Client: The target is a DUF3316 domain-containing protein from Vibrio, and the site is a helical face with a strand beside it. My binder is a nanobody.

Target sequence: MKKALAMITMMVVSGSVLAATQTKKSEKTIQTEVFNSEQKAQQAGFKIIHDLRELSSEELSFKLGVVEPMIVPDSVKINNSELKVESISVEPDKTSYRGLVNVDYQYDIKDQND

Starting nanobody: DVQLVESGGGLVQPGGSLRLSCAASGRTFSVKTMGWFRQAPGKEREFIGAIVLSLNLIYYALSEKGRFTISRDNSKNTLYLQMNSLRPEDTAVYYCAAALKAEAYDPDEYDYWGQGTLVTVSS

The predicted pose of the binder on its target:
């Protein structure tokens, strides 16, 4: 379960129209496939990150699993990424490797006071 | 014309922690990667980890097992290396380096180097 830190942005204007949004921040870890080489796992991790950075906000929301009916359009963005490689001992005398891509992201949600 | 200045080195007990800083100044707009290396006595320079600045992408040497954490402070042009659970074998001169290419690993891919800061881990 991801913990989201909500940041409420309040705009106060004269004239009674108030548009309020919240910024939610979350993280997701994406795993590469398993490889018999550390270098291949690392390269696969870099590819995941590069592919994510080419996605539109809408595509990102699907990839990251954001399900928010009040989402502000085009507000999904990646803030930071971190790539690590873990080793996996599946059998004796055989080590496999997997990339772990941790992505910190954010999106905005509209206030639903209607 | 990038200047890199490391700080934060010193003597620490095994199991202790240190945070190294690297201040970058000069013509930093061309820098794409900033990284940390170390060199123990009699050893070659060893890559620790780096950040690709445009992507805010942090990555580590394949040998790194999670004791070291890289971060940066954009407002101060500063790269950090947090080192935890230090062991005597971590004793080395630690270098900050900057590369004009993304995702650099080998020392020869880094174009600018700091003077180094000595970390000694001794019981």
């Amino acid at each position: 379960m991801k913990k989201a830190l909500a940041m409420i942005t309040m705009m106060v204007v004269s004239g009674s129209v108030l548009a309020a949004t919240q910024t939610k921040k979350s993280e997701k870890t994406i795993q590469t496939e398993v490889f018999n080489s550390e270098q291949k796992a690392q390269q696969a991790g870099f590819k995941i990150i590069h592919d994510l950075r080419e996605l539109s906000s809408e595509e990102l929301s699907f990839k990251l699993g954001v399900v928010e009916p009040m989402i502000v359009p085009d507000s999904v963005k990646i803030n930071n990424s971190e790539l690590k490689v873990e080793s996996i001992s599946v059998e004796p005398d055989k080590t496999s490797y997997r990339g772990l891509v941790n992505v910190d992201y954010q999106y905005d949600i509209k206030d639903q006071n209607d | 014309d990038v200047q890199l200045v490391e700080s934060g080195g010193g003597l620490v007990q095994p199991g202790g922690s240190l945070r190294l800083s690297c201040a970058a100044s000069g013509r930093t707009f061309s820098v794409k990667t900033m990284g940390w290396f170390r060199q123990a006595p009699g050893k070659e320079r060893e890559f620790i980890g780096a950040i690709v600045l445009s992507l805010n992408l942090i990555y580590y040497a394949l040998s790194e097992k999670g004791r070291f954490t890289i971060s940066r402070d954009n407002s101060k042009n500063t790269l950090y290396l947090q080192m935890n659970s230090l062991r005597p074998e971590d004793t080395a001169v630690y270098y900050c380096a900057a590369a004009l290419k993304a995702e650099a690993y080998d020392p020869d891919e880094y174009d600018y180097w700091g003077q180094g800061t000595l970390v000694t881990v001794s019981s």

Consultant: The structures and binding effects I describe, however plausible, are computed rather than measured. Numbering runs sequentially along each chain, without an antibody scheme. Mutations are always in the binder, and each variant is compared with the parent sequence, meaning the best design so far.

Client: If p.Leu55Trp is the only difference from the starting nanobody, does binding remain the same?

Consultant: No, it is predicted to increase, and this becomes the parent sequence. In CDR2, Leu55 rests against target Arg53 and makes a backbone hydrogen bond to it. Tryptophan loses that bond but reaches both His50 and Arg53, while binder Leu57 gains contact with target Glu82. The broad ring probably covers more of the helix.

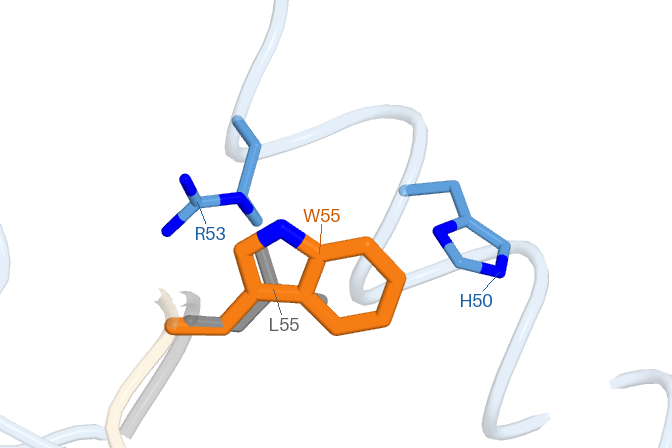
Position 55 in p.Leu55Trp, with the old side chain gray, the new one orange, and target His50 and Arg53 blue. In every panel, a dashed line is a polar contact in that particular model; the text follows the consensus of the predictions, so the two can differ.

Client: Before I order p.Leu57Ile, does it hurt binding?

Consultant: Yes, predicted binding suffers badly. Leu57 in CDR2 nestles against target Phe46, Ile49, Ser81 and Glu82, between helix and strand. With isoleucine, the nanobody has no reliable placement. Branching closer to the backbone may fit this space poorly.

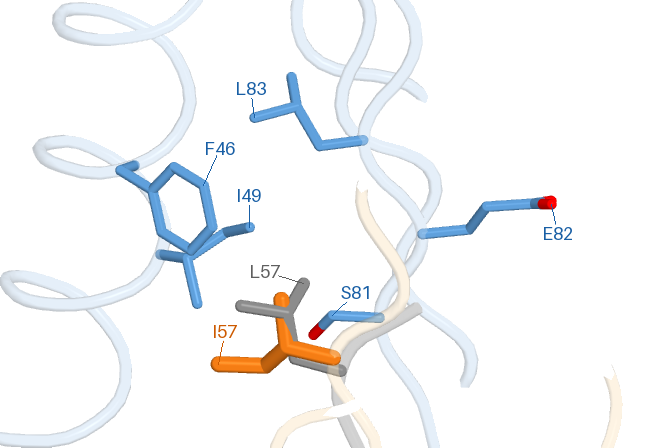
Mutation p.Leu57Ile beside target Phe46, Ile49, Ser81, Glu82 and Leu83.

Client: Does p.Glu103Tyr favour or disfavour binding?

Consultant: It strongly disfavours binding in the predictions. Glu103 in CDR3 lies against target Phe46 and hydrogen-bonds to His50, whereas the tyrosine variant finds no convincing arrangement. A bulky phenol may be unable to replace the carboxylate as the histidine's partner.

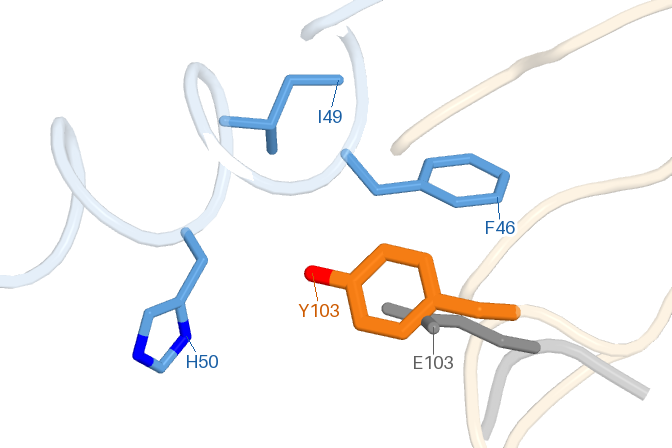
Mutation p.Glu103Tyr beside target Phe46, Ile49 and His50.

Client: If I drop p.Ile58Phe from the panel, do I miss a better binder?

Consultant: No, it is expected to bind about the same, so Ile58 stays. Either CDR2 residue touches target Glu82 and pairs its backbone with Ser81 and Leu83, although the variant loses binder Tyr60's hydrogen bond to Glu82. Main-chain pairing plausibly matters more here than the side chain.

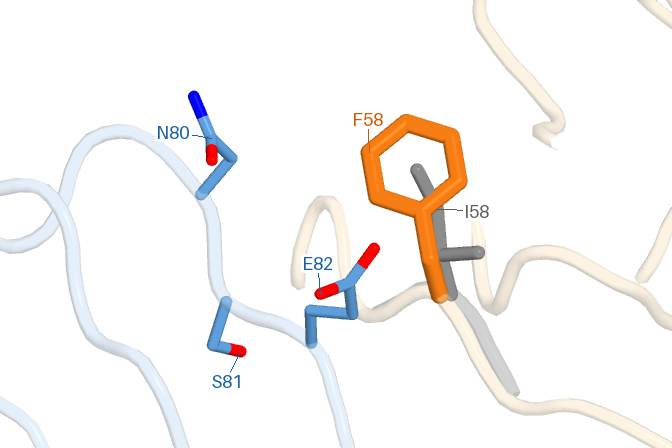
Mutation p.Ile58Phe beside target Asn80, Ser81 and Glu82.

Client: Does p.Leu57Gln leave binding intact?

Consultant: No, it severely impairs predicted binding, and no dependable complex emerges. A polar amide is probably a poor replacement for leucine against the target's hydrophobic Phe46 and Ile49.

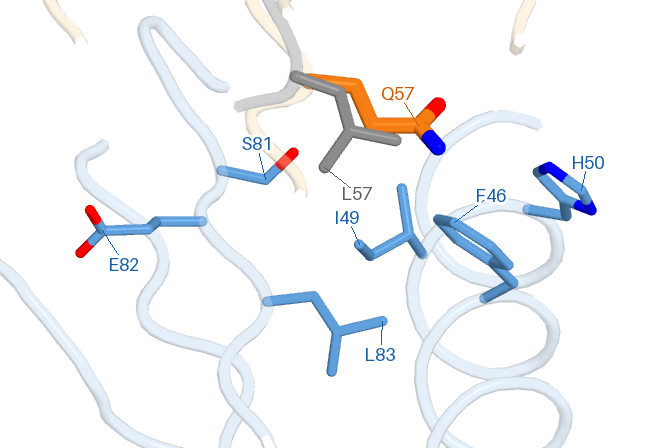
Mutation p.Leu57Gln among target residues including Phe46, Ile49 and Ser81.

Client: With p.Glu103Trp as the only change to the parent sequence, does binding stay the same?

Consultant: No, it is predicted to fall sharply. The binding geometry becomes uncertain, so I cannot assign new contacts. Tryptophan is much larger than glutamate and has no oxygen in its side chain to accept a hydrogen bond from target His50, and either difference could matter.

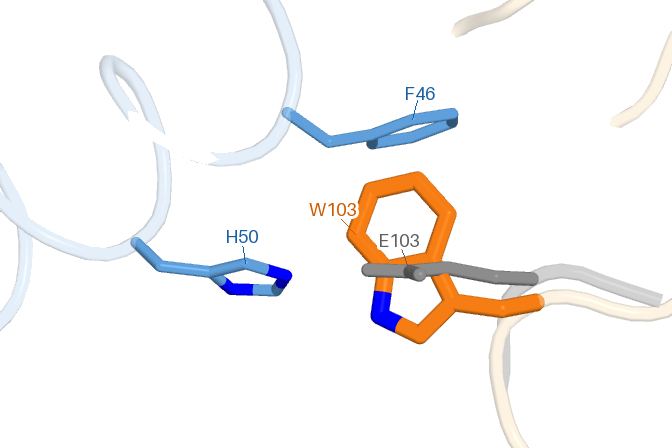
Mutation p.Glu103Trp, overlaid on the parent's pose, beside target Phe46 and His50.

Client: Before p.Asn56Asp goes on the order sheet, does it hurt binding?

Consultant: Yes, computed binding weakens. Asn56 in CDR2 hydrogen-bonds to the backbone of target Asn79, touches Asn80 and pairs backbones with Ser81. Aspartate keeps the latter contacts but loses the Asn79 bond, suggesting that the amide acts as a donor, which a carboxylate cannot. A salt bridge between binder Lys65 and target Glu38 also disappears.

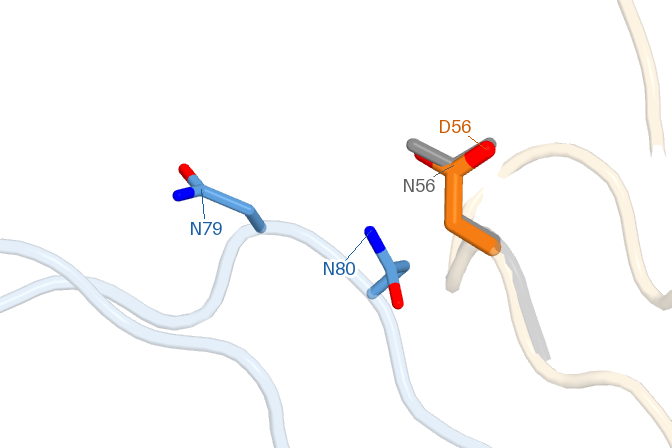
Mutation p.Asn56Asp beside target Asn79 and Asn80.

Client: Comment on whether p.Leu57Tyr favours or disfavours binding.

Consultant: It is predicted to disfavour binding heavily. Leucine's packing between the target's helix and strand gives way to an unresolved binding mode. Burying a hydroxyl near target Phe46 and Ile49 may be costly.

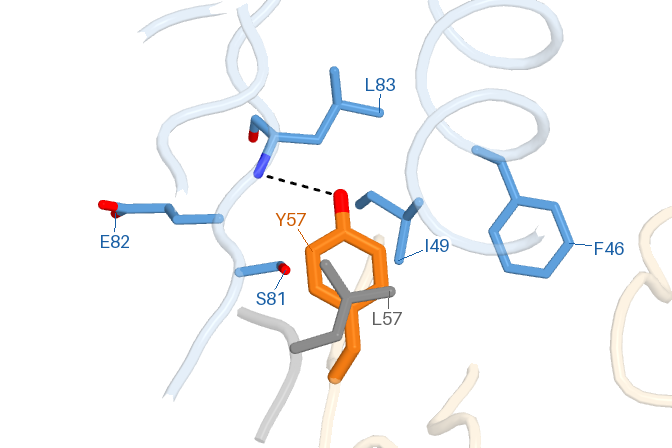
Mutation p.Leu57Tyr beside target Phe46, Ile49, Ser81, Glu82 and Leu83.

Client: Does leaving out p.Leu57Phe mean missing a better binder?

Consultant: Yes, keep it: predicted binding is far better, and it joins p.Leu55Trp in the parent sequence. Phenylalanine retains target Phe46, Ile49 and Ser81 and exchanges Glu82 for Leu83, while binder Trp55 gains target Ile49. A flat, nonpolar ring seems to fill this hydrophobic space especially well. Tyrosine differs only by its hydroxyl, which implicates that group's polarity or added length.

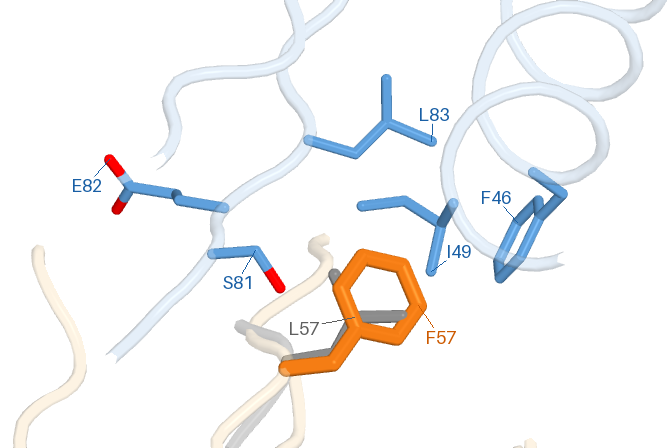
Mutation p.Leu57Phe beside target Phe46, Ile49, Ser81, Glu82 and Leu83.

Client: Does p.Trp55Glu leave binding intact?

Consultant: No, modelled binding is greatly impaired. Trp55 now lies against target Ile49 and Arg53, and with glutamate the nanobody cannot be placed with confidence. Any attraction to the arginine apparently fails to replace the ring's packing.

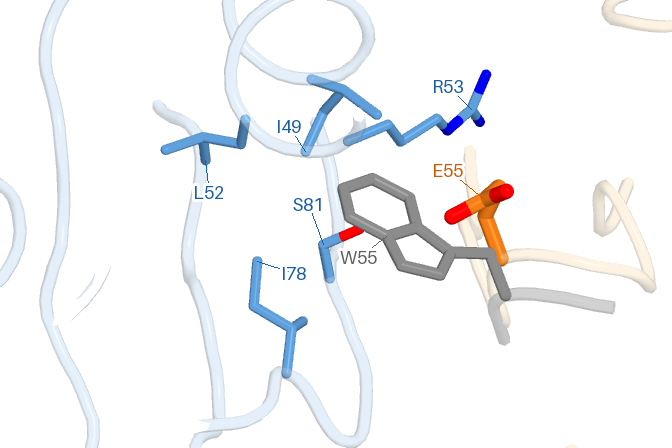
Mutation p.Trp55Glu among target residues including Ile49, Leu52 and Arg53.

Client: If p.Tyr105Leu is the only difference, does binding remain the same?

Consultant: Yes, it is predicted to stay about level, and the parent sequence is unchanged. Tyr105 in CDR3 touches target Phe46, while leucine makes no lasting contact. That aromatic contact therefore looks dispensable.

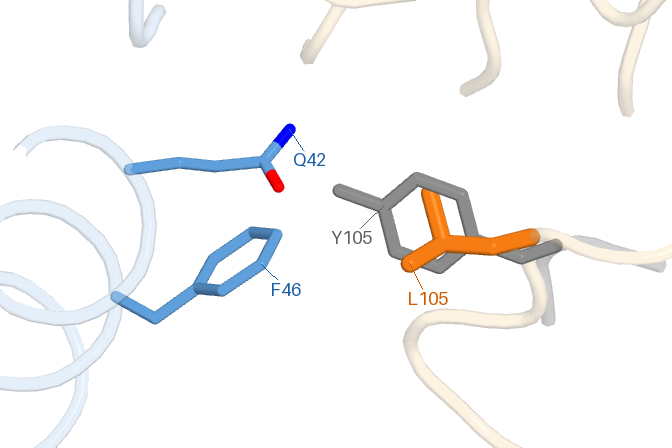
Mutation p.Tyr105Leu beside target Gln42 and Phe46.

Client: Before I order p.Ser30Gly + p.Leu53Pro, does the pair hurt binding?

Consultant: Yes, predicted binding suffers. Neither position 30 in CDR1 nor 53 in CDR2 steadily touches the target, before or after. Yet binder Tyr60 loses its backbone hydrogen bond to target Gln42, and binder Leu62 loses contact with target Gln39. Glycine and proline may alter loop shape, but I cannot separate their effects.

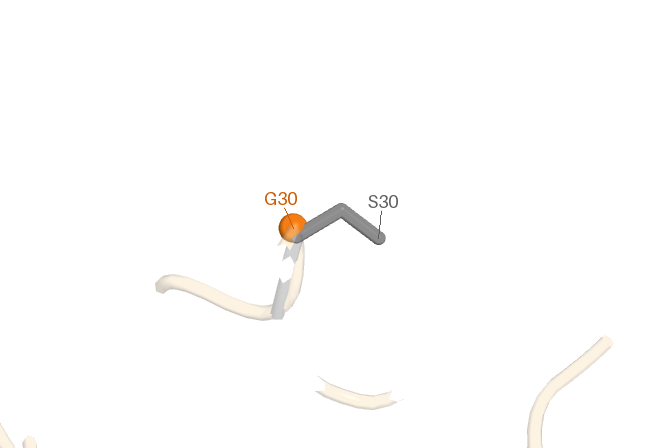
Mutation p.Ser30Gly, with the old binder overlaid on the new pose and no target residue near enough to draw.

Client: Does p.Ser54Phe favour or disfavour binding?

Consultant: It disfavours binding in the predictions. Serine and phenylalanine at this CDR2 position both merely graze target Arg53, so the contacts do not explain the decline.

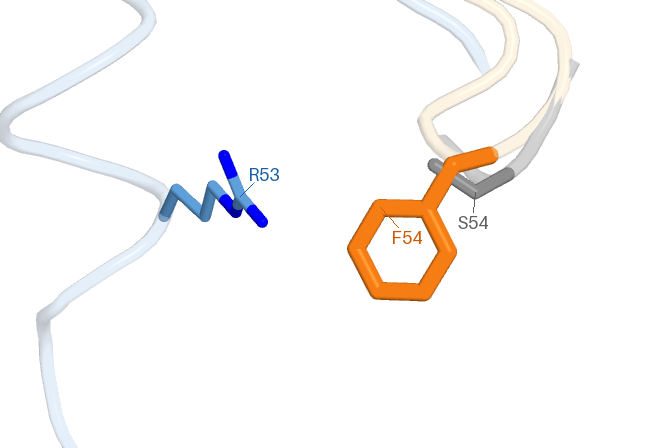
Mutation p.Ser54Phe beside target Arg53.

Client: If I drop p.Leu53Pro + p.Glu103Tyr, do I miss a better binder?

Consultant: No, drop it; expected binding declines steeply, with no trustworthy bound arrangement. In the parent sequence, Leu53 has no stable target contact, while Glu103 touches target Phe46 and His50 and hydrogen-bonds to the latter. The tyrosine alone is very damaging in an earlier parent and could account for this, leaving proline's share unknown.

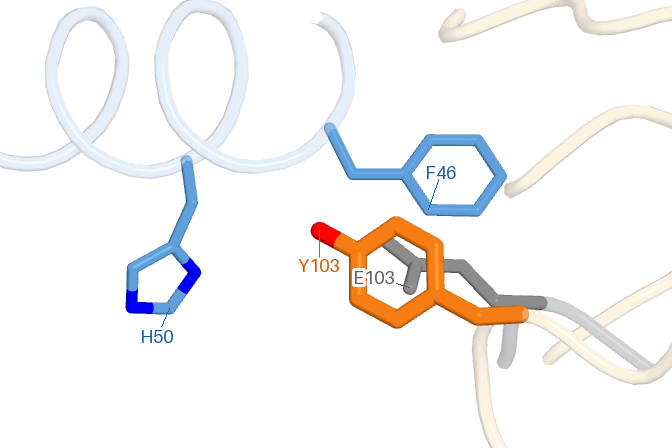
The p.Glu103Tyr mutation of this pair beside target Phe46 and His50.

Client: Does p.Asn56Leu leave binding intact?

Consultant: No, predicted binding is much weaker. Leucine keeps the backbone pairing with target Ser81 and leans on Asn79 instead of Asn80, but the hydrogen bond to Asn79 is gone. As with aspartate, losing the amide is a likely cause.

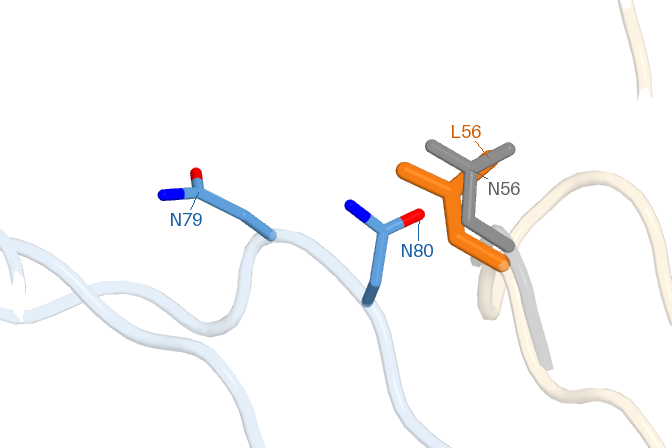
Mutation p.Asn56Leu beside target Asn79 and Asn80.

Client: If p.Phe29Ser + p.Tyr105Thr is all that changes, does binding remain the same?

Consultant: No, it is predicted to increase, and both mutations enter the parent sequence. Position 29 in CDR1 has no persistent target contact with either residue, and Thr105 gives up tyrosine's contact with target Phe46. The contacts do not account for the gain, and neither mutation can take the credit alone.

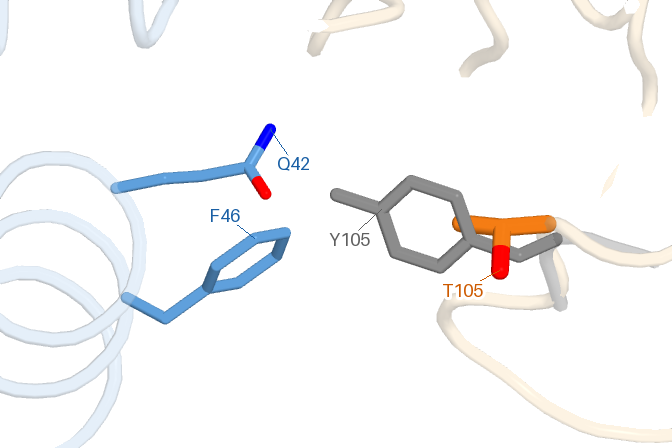
The p.Tyr105Thr mutation of this pair beside target Gln42 and Phe46.

Client: Before I order p.Asn56Tyr, does it hurt binding?

Consultant: Yes, computed binding drops. Tyrosine preserves the contact with target Asn80 and the backbone pairing with Ser81, but not the bond to Asn79's backbone. That loss is shared with aspartate and leucine, strengthening the case for asparagine's amide.

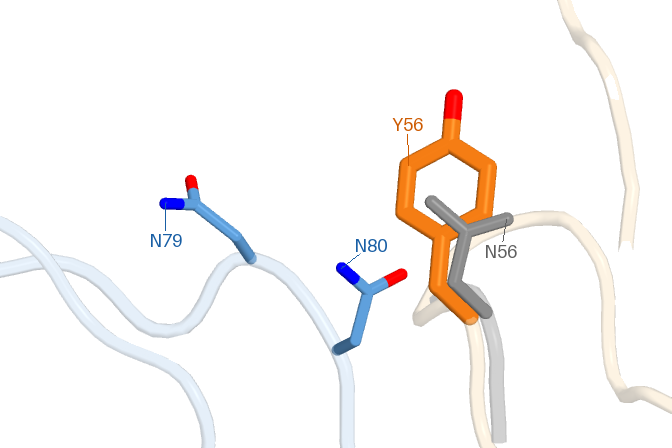
Mutation p.Asn56Tyr beside target Asn79 and Asn80.

Client: In the current parent sequence, does p.Trp55Glu favour or disfavour binding?

Consultant: It disfavours predicted binding, though less severely than before. Here glutamate still touches target Arg53 but loses tryptophan's contact with Ile49, which suggests that hydrophobic coverage of the helix matters.

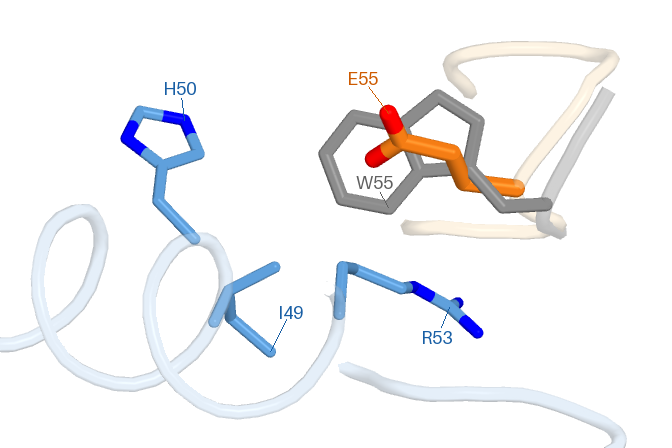
Mutation p.Trp55Glu beside target Ile49, His50 and Arg53.

Client: Does dropping p.Glu103Leu mean missing a better binder?

Consultant: No, binding is expected to decline. Leucine stays against target Phe46 but loses both the packing and the hydrogen bond with His50, and binder Tyr60 loses contact with target Lys84. Hydrophobic contact alone seems insufficient here.

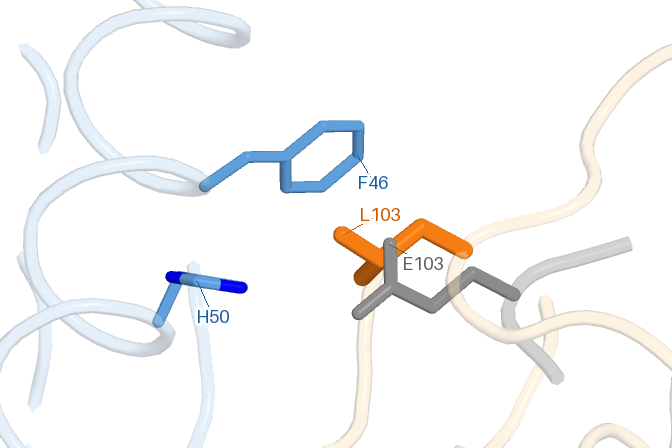
Mutation p.Glu103Leu beside target Phe46 and His50.

Client: Which design is best overall?

Consultant: It is p.Phe29Ser + p.Leu55Trp + p.Leu57Phe + p.Tyr105Thr, predicted to bind far better than the starting nanobody, with a confidently modelled interface.

Final sequence: DVQLVESGGGLVQPGGSLRLSCAASGRTSSVKTMGWFRQAPGKEREFIGAIVLSWNFIYYALSEKGRFTISRDNSKNTLYLQMNSLRPEDTAVYYCAAALKAEATDPDEYDYWGQGTLVTVSS

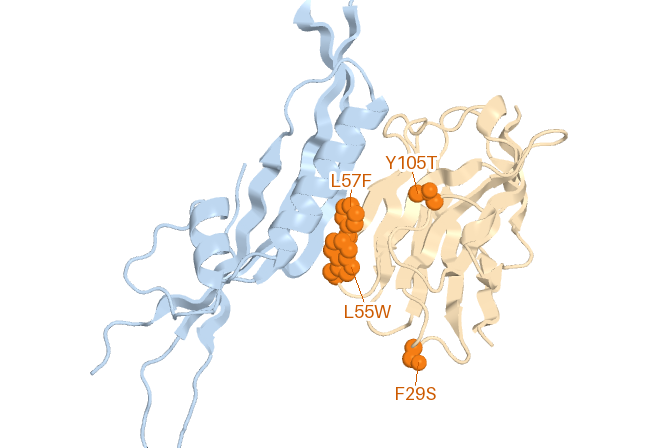
The whole final complex, with the target pale blue, the binder pale orange and the side chains that differ from the start as orange spheres.

Client: What does this target want from a binder?

Consultant: The predictions favour a CDR2 that pairs with the target's strand and presents aromatic rings to its helix. Binder Phe57 sits among target Phe46, Ile49 and Leu83, and binder Trp55 covers target Ile49 and Arg53. Along the strand, binder Asn56 offers its amide to target Asn79, while position 58 supplies backbone bonds with either isoleucine or phenylalanine.

In CDR3, they favour Glu103 as a polar partner for target His50, while position 105 need not be aromatic. The binder's framework also contributes, with Tyr60 against target Gln42, Glu82 and Lys84, and Leu62 against target Glu38, Gln39, Gln42 and Val85, although no variant tests either position.

The predictions argue against polar or beta-branched side chains at binder position 57, glutamate at 55, losing the amide at 56, and aromatic or nonpolar replacements at 103. Phenylalanine at 54 and the combination of Gly30 with Pro53 are also disfavoured, despite having little or no contact with the target.